Client: A phenylalanine sits in a loop at the centre of my site, on an ArnR1-like winged helix-turn-helix domain-containing protein. How does my antibody Fv meet it?

Target: MVLLIHYYVMPGRVVRHLRETRFLKRRSRLDIYLDVLSSIHRLSGFTGWAKFTRVMYMANLNPATLKERLKELSYLDMIVWNEHGLRLTGKGYSFLKELSGLLEKYGISAVPR

Starting Fv: VH: QVQLQESGPGLVKPSETLSLTCTVSGFTDDYFISHWVRQAPGKGLEWLGVINYELSTGYNTPFTSRLTISVDTSKNQFSLKLSSVTAADTAVYYCARRDLDDRLHWGQGTLVTVSS VL: EIVLTQSPDFQSVTPKEKVTITCRASQSVDSELHWYQQKPDQSPKLLIKHVTELASGIPSRFSGSGSGTDFTLTINSLEAEDAATYYCQQINDDSSTFGQGTKLEIK

Backbone model:
Amino acid sequence: MVLLIHYYVMPGRVVRHLRETRFLKRRSRLDIYLDVLSSIHRLSGFTGWAKFTRVMYMANLNPATLKERLKELSYLDMIVWNEHGLRLTGKGYSFLKELSGLLEKYGISAVPR
Amino acid sequence: QVQLQESGPGLVKPSETLSLTCTVSGFTDDYFISHWVRQAPGKGLEWLGVINYELSTGYNTPFTSRLTISVDTSKNQFSLKLSSVTAADTAVYYCARRDLDDRLHWGQGTLVTVSS
Amino acid sequence: EIVLTQSPDFQSVTPKEKVTITCRASQSVDSELHWYQQKPDQSPKLLIKHVTELASGIPSRFSGSGSGTDFTLTINSLEAEDAATYYCQQINDDSSTFGQGTKLEIK
Repeated sequence: MVLLIHYYVMPGRVVRHLRETRFLKRRSRLDIYLDVLSSIHRLSGFTGWAKFTRVMYMANLNPATLKERLKELSYLDMIVWNEHGLRLTGKGYSFLKELSGLLEKYGISAVPR
Repeated sequence: QVQLQESGPGLVKPSETLSLTCTVSGFTDDYFISHWVRQAPGKGLEWLGVINYELSTGYNTPFTSRLTISVDTSKNQFSLKLSSVTAADTAVYYCARRDLDDRLHWGQGTLVTVSS
Repeated sequence: EIVLTQSPDFQSVTPKEKVTITCRASQSVDSELHWYQQKPDQSPKLLIKHVTELASGIPSRFSGSGSGTDFTLTINSLEAEDAATYYCQQINDDSSTFGQGTKLEIK
């Protein structure tokens, strides 16, 4: 809780620094969920469906780890995962927006890219 | 219940700019994939372009120099501007929007005639 | 840039018969191939999304199949209300295209 907050408290010019810090440390489960949901959101393009392999690369996960996170997110009704690819549900989209907004409001969120 | 309504002038002079607006009512959110499609009288459907929630656009190749699609989220509207029109641009213009639930909604269409 | 060619352009069909409409793509298309029905003076109506998935409210007599460059819309027992023009559509990361259309009439 408090430890997760401390992990990302940096002002707006921190993308490069957070990438370096993140390289040296493992992401939390919550961080991974945000990265996966964000990747699905960004990769939906004009079809509305993101491809598994593109989400895997953008979220920086191996296939087995991504599959486990997708099963969890699907159980939570945050995504739809089927033969067409990946998309957010309304619940998943709201979670992504609300949590990302909250972290940004309190200066906790940084977006490495 | 989501509804789409095209609006704009039904008559446009050659060489001028055709300008249409699609108003989205009912349920709206920040997540959208919105298209413009047209159909000349007696002809098939022709895809014009798309704009999505990240404001990325894609245009059909013949239209890349003349077509602009934009969105005004404060008014729940997206718009089409097609410059330098000719009689060949006479058509029924449709707007269409894919929502977060992977549902596709179409407007009723509006006829635009290009004539002197 | 992907061209979709439908066959036939026109077909006159007896009720209760099976109708097959094809859509051939100039390049391989993934699952983003869709089918629409359009009746005179109406907006297009989505029938089949993602090659095989029936859209909400569409009767089960409609089905879709295919992969790669060859796709098929099938109406297994044609009804009078199925007289319409049918279009295939592909969507990809850059653009979208429609087939030229197939008009079905009832004899």

Consultant: That is target Phe46, numbering sequentially along each chain. VH Ile33, Val50, Asn52 and Ser56 gather around it, along with VL Ile91. Nearby, VH Asp102 and VL His50 hydrogen-bond to target Trp49. All the structures here are computer models, and every effect on binding is predicted from them, not measured.

Client: What does VL Glu32Phe do?

Consultant: It is predicted to stabilize the complex greatly, and this variant becomes the reference for comparison. Glutamate touches only target Thr47, whereas phenylalanine also reaches Trp49 and His84. An aromatic face probably suits those rings better than a carboxylate does. The gain comes despite losing the salt bridge from VL Asp30 to target Lys51 and the hydrogen bond from VL His50 to target Trp49, and despite VL Glu53 nearing the like charge of target Glu83.

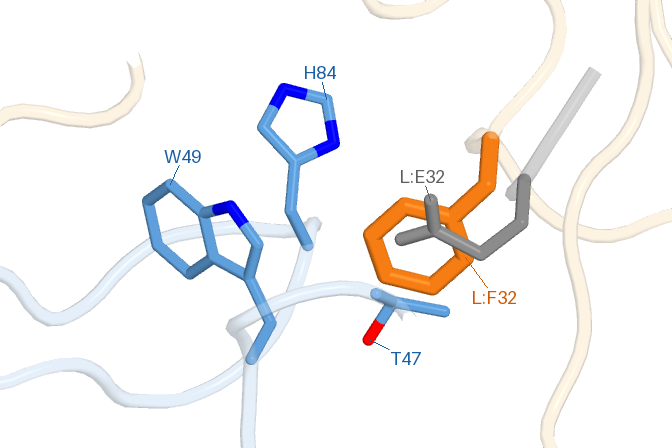
VL Glu32Phe, with the old side chain in gray, the new one in orange, and target Thr47, Trp49 and His84 in blue. Here and below, any dashes link polar atoms that lie close in one sampled model; the discussion ignores those that don't recur across predictions.

Client: And a bigger ring, VL Phe32Trp?

Consultant: That is predicted to be harmful, so phenylalanine stays. Tryptophan lies against the same target residues, Thr47, Trp49 and His84. Its extra bulk finds no new partner and may fit less comfortably.

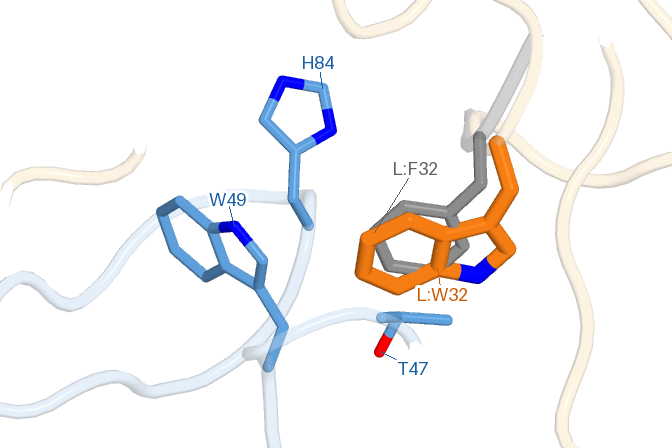
VL Phe32Trp beside target Thr47, Trp49 and His84.

Client: How does VH Ser56Asn fare?

Consultant: It is predicted to be harmless but brings no gain, and the reference keeps serine. Both small polar side chains rest against target Phe46, which suggests some latitude here.

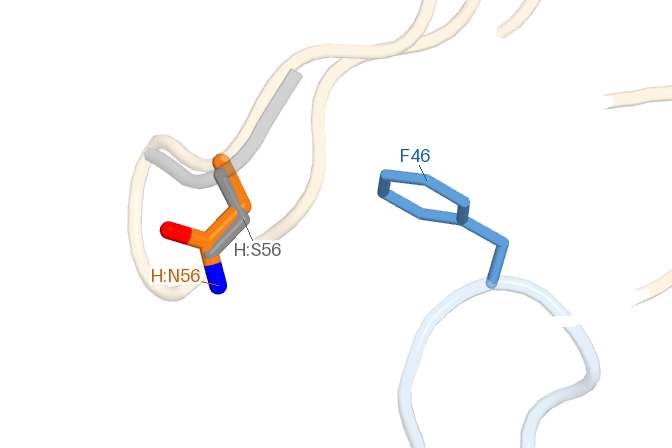
VH Ser56Asn with target Phe46.

Client: What about VL Asp94Ile?

Consultant: The prediction is strong destabilization. Aspartate only grazes target Phe46, and with isoleucine the Fv cannot be placed reliably on the target. So slight a contact does not explain the loss, though aspartate might help shape CDR-L3.

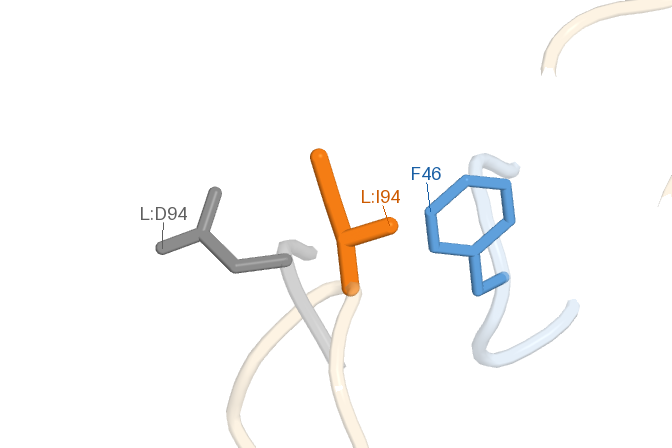
VL Asp94Ile overlaid on the reference pose, with target Phe46.

Client: What happens with VH Asn52Phe?

Consultant: This mutation is predicted to be very harmful. Asparagine hydrogen-bonds to the backbone of target Gly45 while leaning on Phe46. The variant has no trustworthy pose to inspect, but a phenyl ring cannot make that bond and may be too large to sit so near the target's loop.

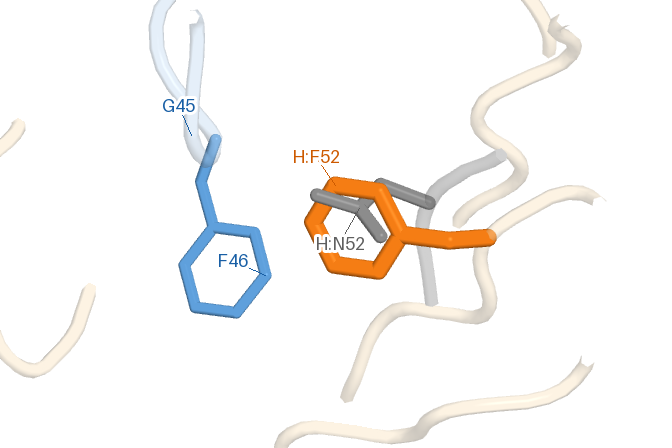
VH Asn52Phe overlaid on the reference pose, with target Gly45 and Phe46.

Client: Back in CDR-L1, what of VL Phe32Thr?

Consultant: It is predicted to destabilize the complex. Threonine still touches target Thr47 but falls short of Trp49 and His84. The VL Asp30 salt bridge and VL His50 hydrogen bond return, and VL Glu53 is no longer close to target Glu83. Apparently the ring's packing is worth more than those polar gains together.

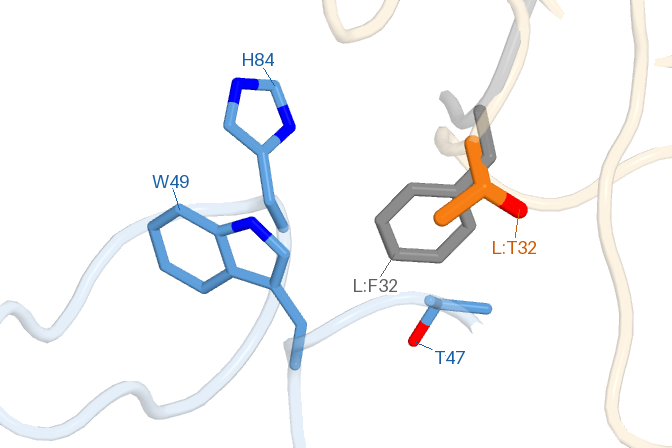
VL Phe32Thr with target Thr47, Trp49 and His84.

Client: Does VH Val50Ile change anything?

Consultant: Yes, it is predicted to be harmful. Either residue contacts target Phe46, so the contacts leave the cause open. Perhaps there is no room beside the ring for another carbon.

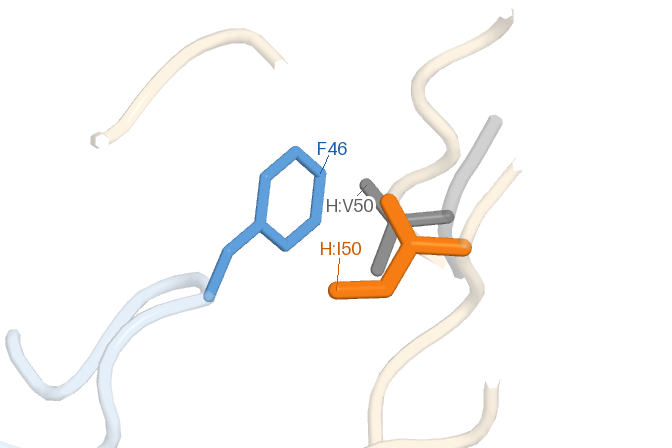
VH Val50Ile next to target Phe46.

Client: And VL Thr52Ser?

Consultant: It is predicted to be neutral, and threonine is retained. Neither residue has a lasting contact with the target, so removing a methyl group from this part of CDR-L2 plausibly matters little.

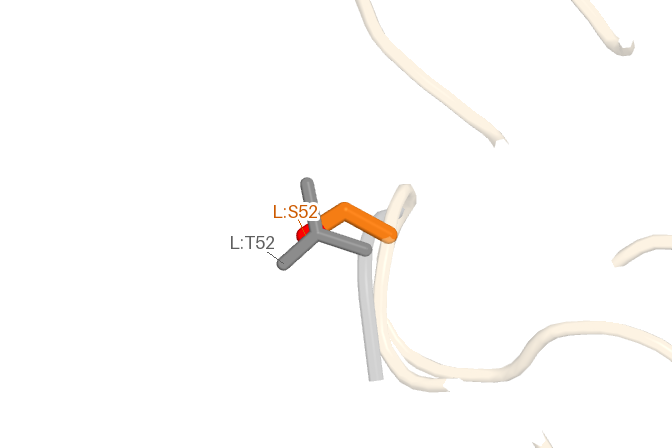
VL Thr52Ser, with no target residue near enough to be drawn.

Client: How about VL Asn92Arg?

Consultant: Destabilization is predicted. Asparagine brushes target Phe46 and Thr47, while arginine finds no consistent partner. VL Asp94 gains contact with target Phe46, but VL Ile91 loses both Phe46 and Thr47, and VL Phe32 loses target His84. The long, charged side chain seems to unsettle its neighbours.

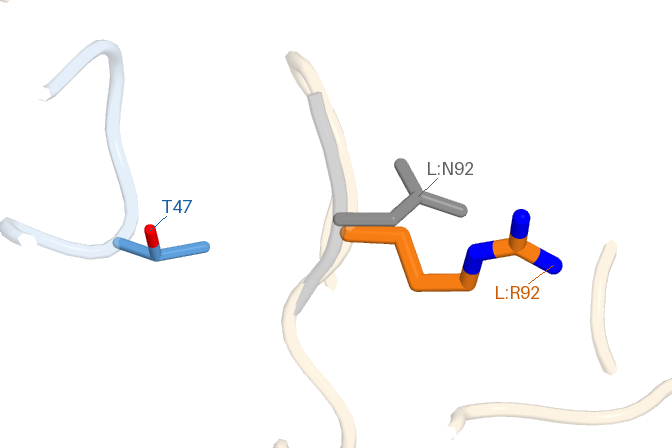
VL Asn92Arg with target Thr47.

Client: What does swapping isomers do, as in VH Ile33Leu?

Consultant: It is predicted to be severely harmful. Leucine still meets target Phe46, so the contacts do not account for the size of the effect. Moving the branch one carbon outward may spoil the fit against the ring. Similar chemistry does not guarantee similar shape.

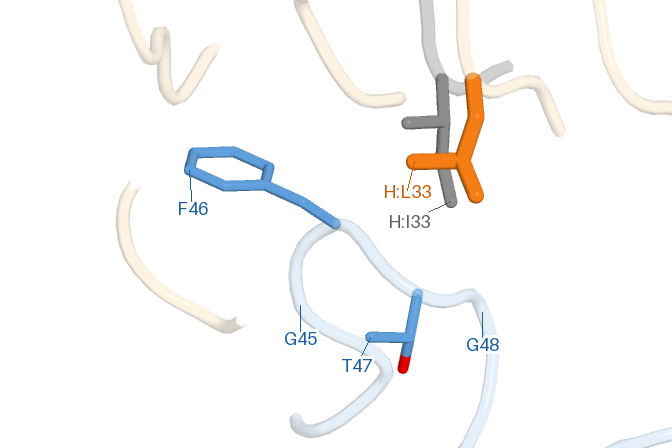
VH Ile33Leu beside target Gly45, Phe46, Thr47 and Gly48.

Client: And adding a side chain with VH Gly58Leu?

Consultant: That is predicted to leave stability about the same, so glycine stays. Leucine settles against target Phe46, which glycine scarcely reaches, and VL Asp93 gains a hydrogen bond to that residue's backbone. However, VL Ile91 loses target Phe46 and Thr47, so the changes may cancel.

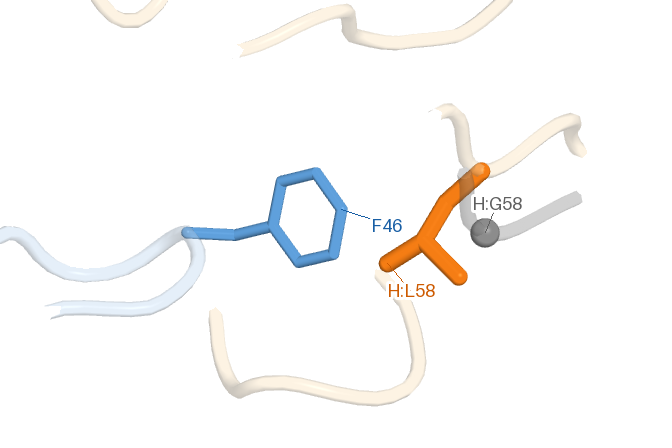
VH Gly58Leu with target Phe46.

Client: In CDR-H3, what about VH Arg98Lys?

Consultant: This one is predicted to be helpful, and it joins VL Phe32 in the reference. Arginine makes only glancing contact with target Thr47, whereas lysine hydrogen-bonds to its backbone. The charge is unchanged, so the benefit probably comes from the compact amino group sitting better against the loop.

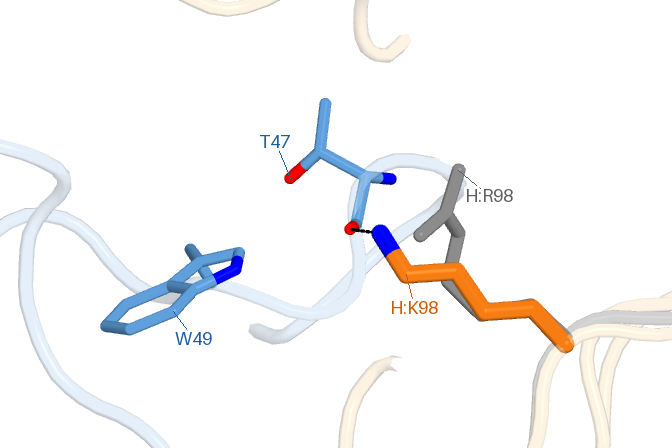
VH Arg98Lys with target Thr47 and Trp49.

Client: How does VH Tyr53His compare?

Consultant: It is predicted to stabilize the complex and is carried forward too. Histidine keeps tyrosine's packing against target His41 and the hydrogen bond to its backbone, but gives up target Ser44. VH Tyr31 picks up that serine, VH Asp29 meets target Tyr93, and VH Asp30 hydrogen-bonds to target His41. The smaller ring may let CDR-H1 settle closer.

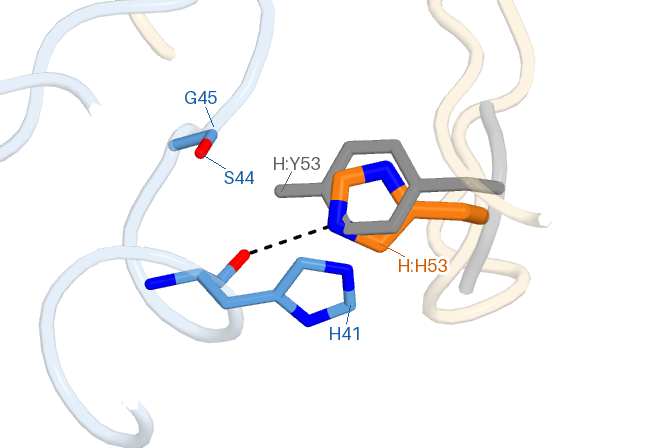
VH Tyr53His beside target His41, Ser44 and Gly45.

Client: What follows from VL Asp93Tyr?

Consultant: A large destabilization is predicted. In the current reference, aspartate hydrogen-bonds to the backbone of target Phe46. Tyrosine instead lies against target Trp49 and His84, and the Fv shifts. VH Asp30 loses its hydrogen bond to target His41 and its salt bridge to Lys97, while VH Asp102 loses its hydrogen bond to target Trp49. The new packing appears to come at the expense of VH's contacts.

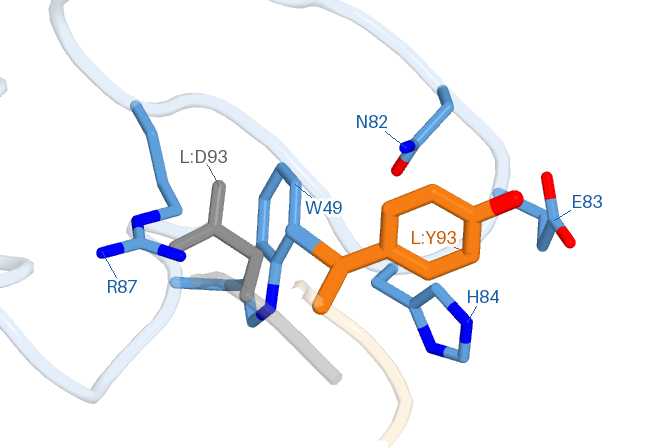
VL Asp93Tyr, with the reference overlaid on the variant's pose, near target Trp49, Asn82, Glu83, His84 and Arg87.

Client: And next door, VL Asp94Tyr?

Consultant: It is predicted to be highly harmful. Aspartate's faint contact with target Phe46 again explains little, and no dependable pose emerges. Since isoleucine and tyrosine fare alike, the loop may need aspartate's charge or small size.

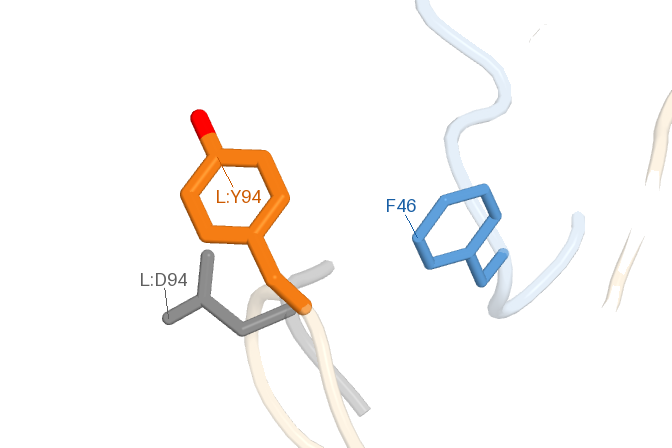
VL Asp94Tyr overlaid on the reference pose, with target Phe46.

Client: What about VL Phe32His?

Consultant: It is predicted to be harmless, with no advantage, so phenylalanine remains. Histidine keeps target Thr47 and Trp49 but not His84. Taken with glutamate, threonine and tryptophan, this suggests that what counts is a single ring reaching target Trp49.

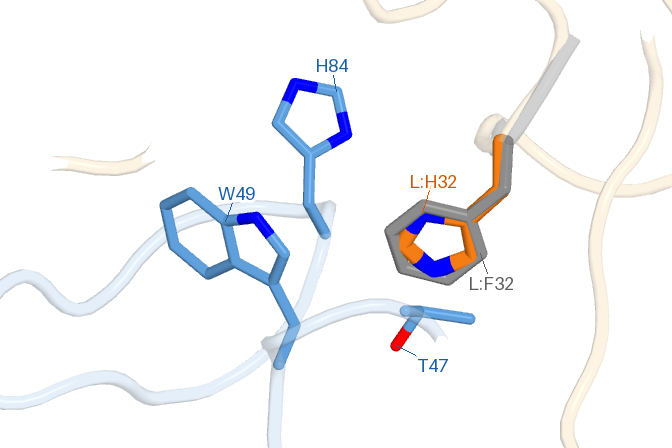
VL Phe32His with target Thr47, Trp49 and His84.

Client: Which design comes out best overall?

Consultant: The one carrying VL Glu32Phe + VH Arg98Lys + VH Tyr53His. It is predicted to form a far more stable complex than the starting Fv, and its interface is modelled with confidence.

Final Fv: VH: QVQLQESGPGLVKPSETLSLTCTVSGFTDDYFISHWVRQAPGKGLEWLGVINHELSTGYNTPFTSRLTISVDTSKNQFSLKLSSVTAADTAVYYCARKDLDDRLHWGQGTLVTVSS VL: EIVLTQSPDFQSVTPKEKVTITCRASQSVDSFLHWYQQKPDQSPKLLIKHVTELASGIPSRFSGSGSGTDFTLTINSLEAEDAATYYCQQINDDSSTFGQGTKLEIK

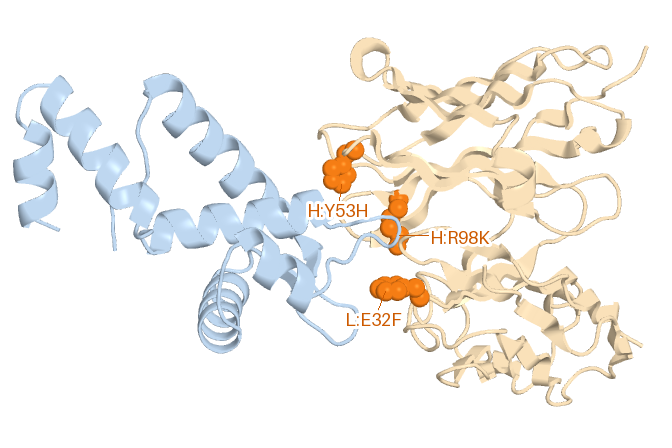
The whole final complex, with the target in pale blue, the Fv in pale orange, and the side chains that differ from the start as orange spheres.

Client: So what does this target want from a binder?

Consultant: The predictions favor a close fit around target Phe46, using the beta-branched VH Ile33 and Val50, with more freedom at VH positions 56 and 58. They favor polar side chains that bond to the target's backbone: VH His53 to His41, VH Asn52 to Gly45, VL Asp93 to Phe46 and VH Lys98 to Thr47. Beside target Trp49, they prefer phenylalanine or histidine at VL position 32. VH Asp30, Leu100 and Asp102 extend the modelled interface to target Lys97, Tyr93 and Arg87, though no variant tests them.

They disfavor even small changes of shape at VH positions 33 and 50, a bulky ring in place of VH Asn52 or VL Asp93, arginine at VL position 92, and glutamate, threonine or tryptophan at VL position 32. They also favor keeping VL Asp94, however little it touches the target.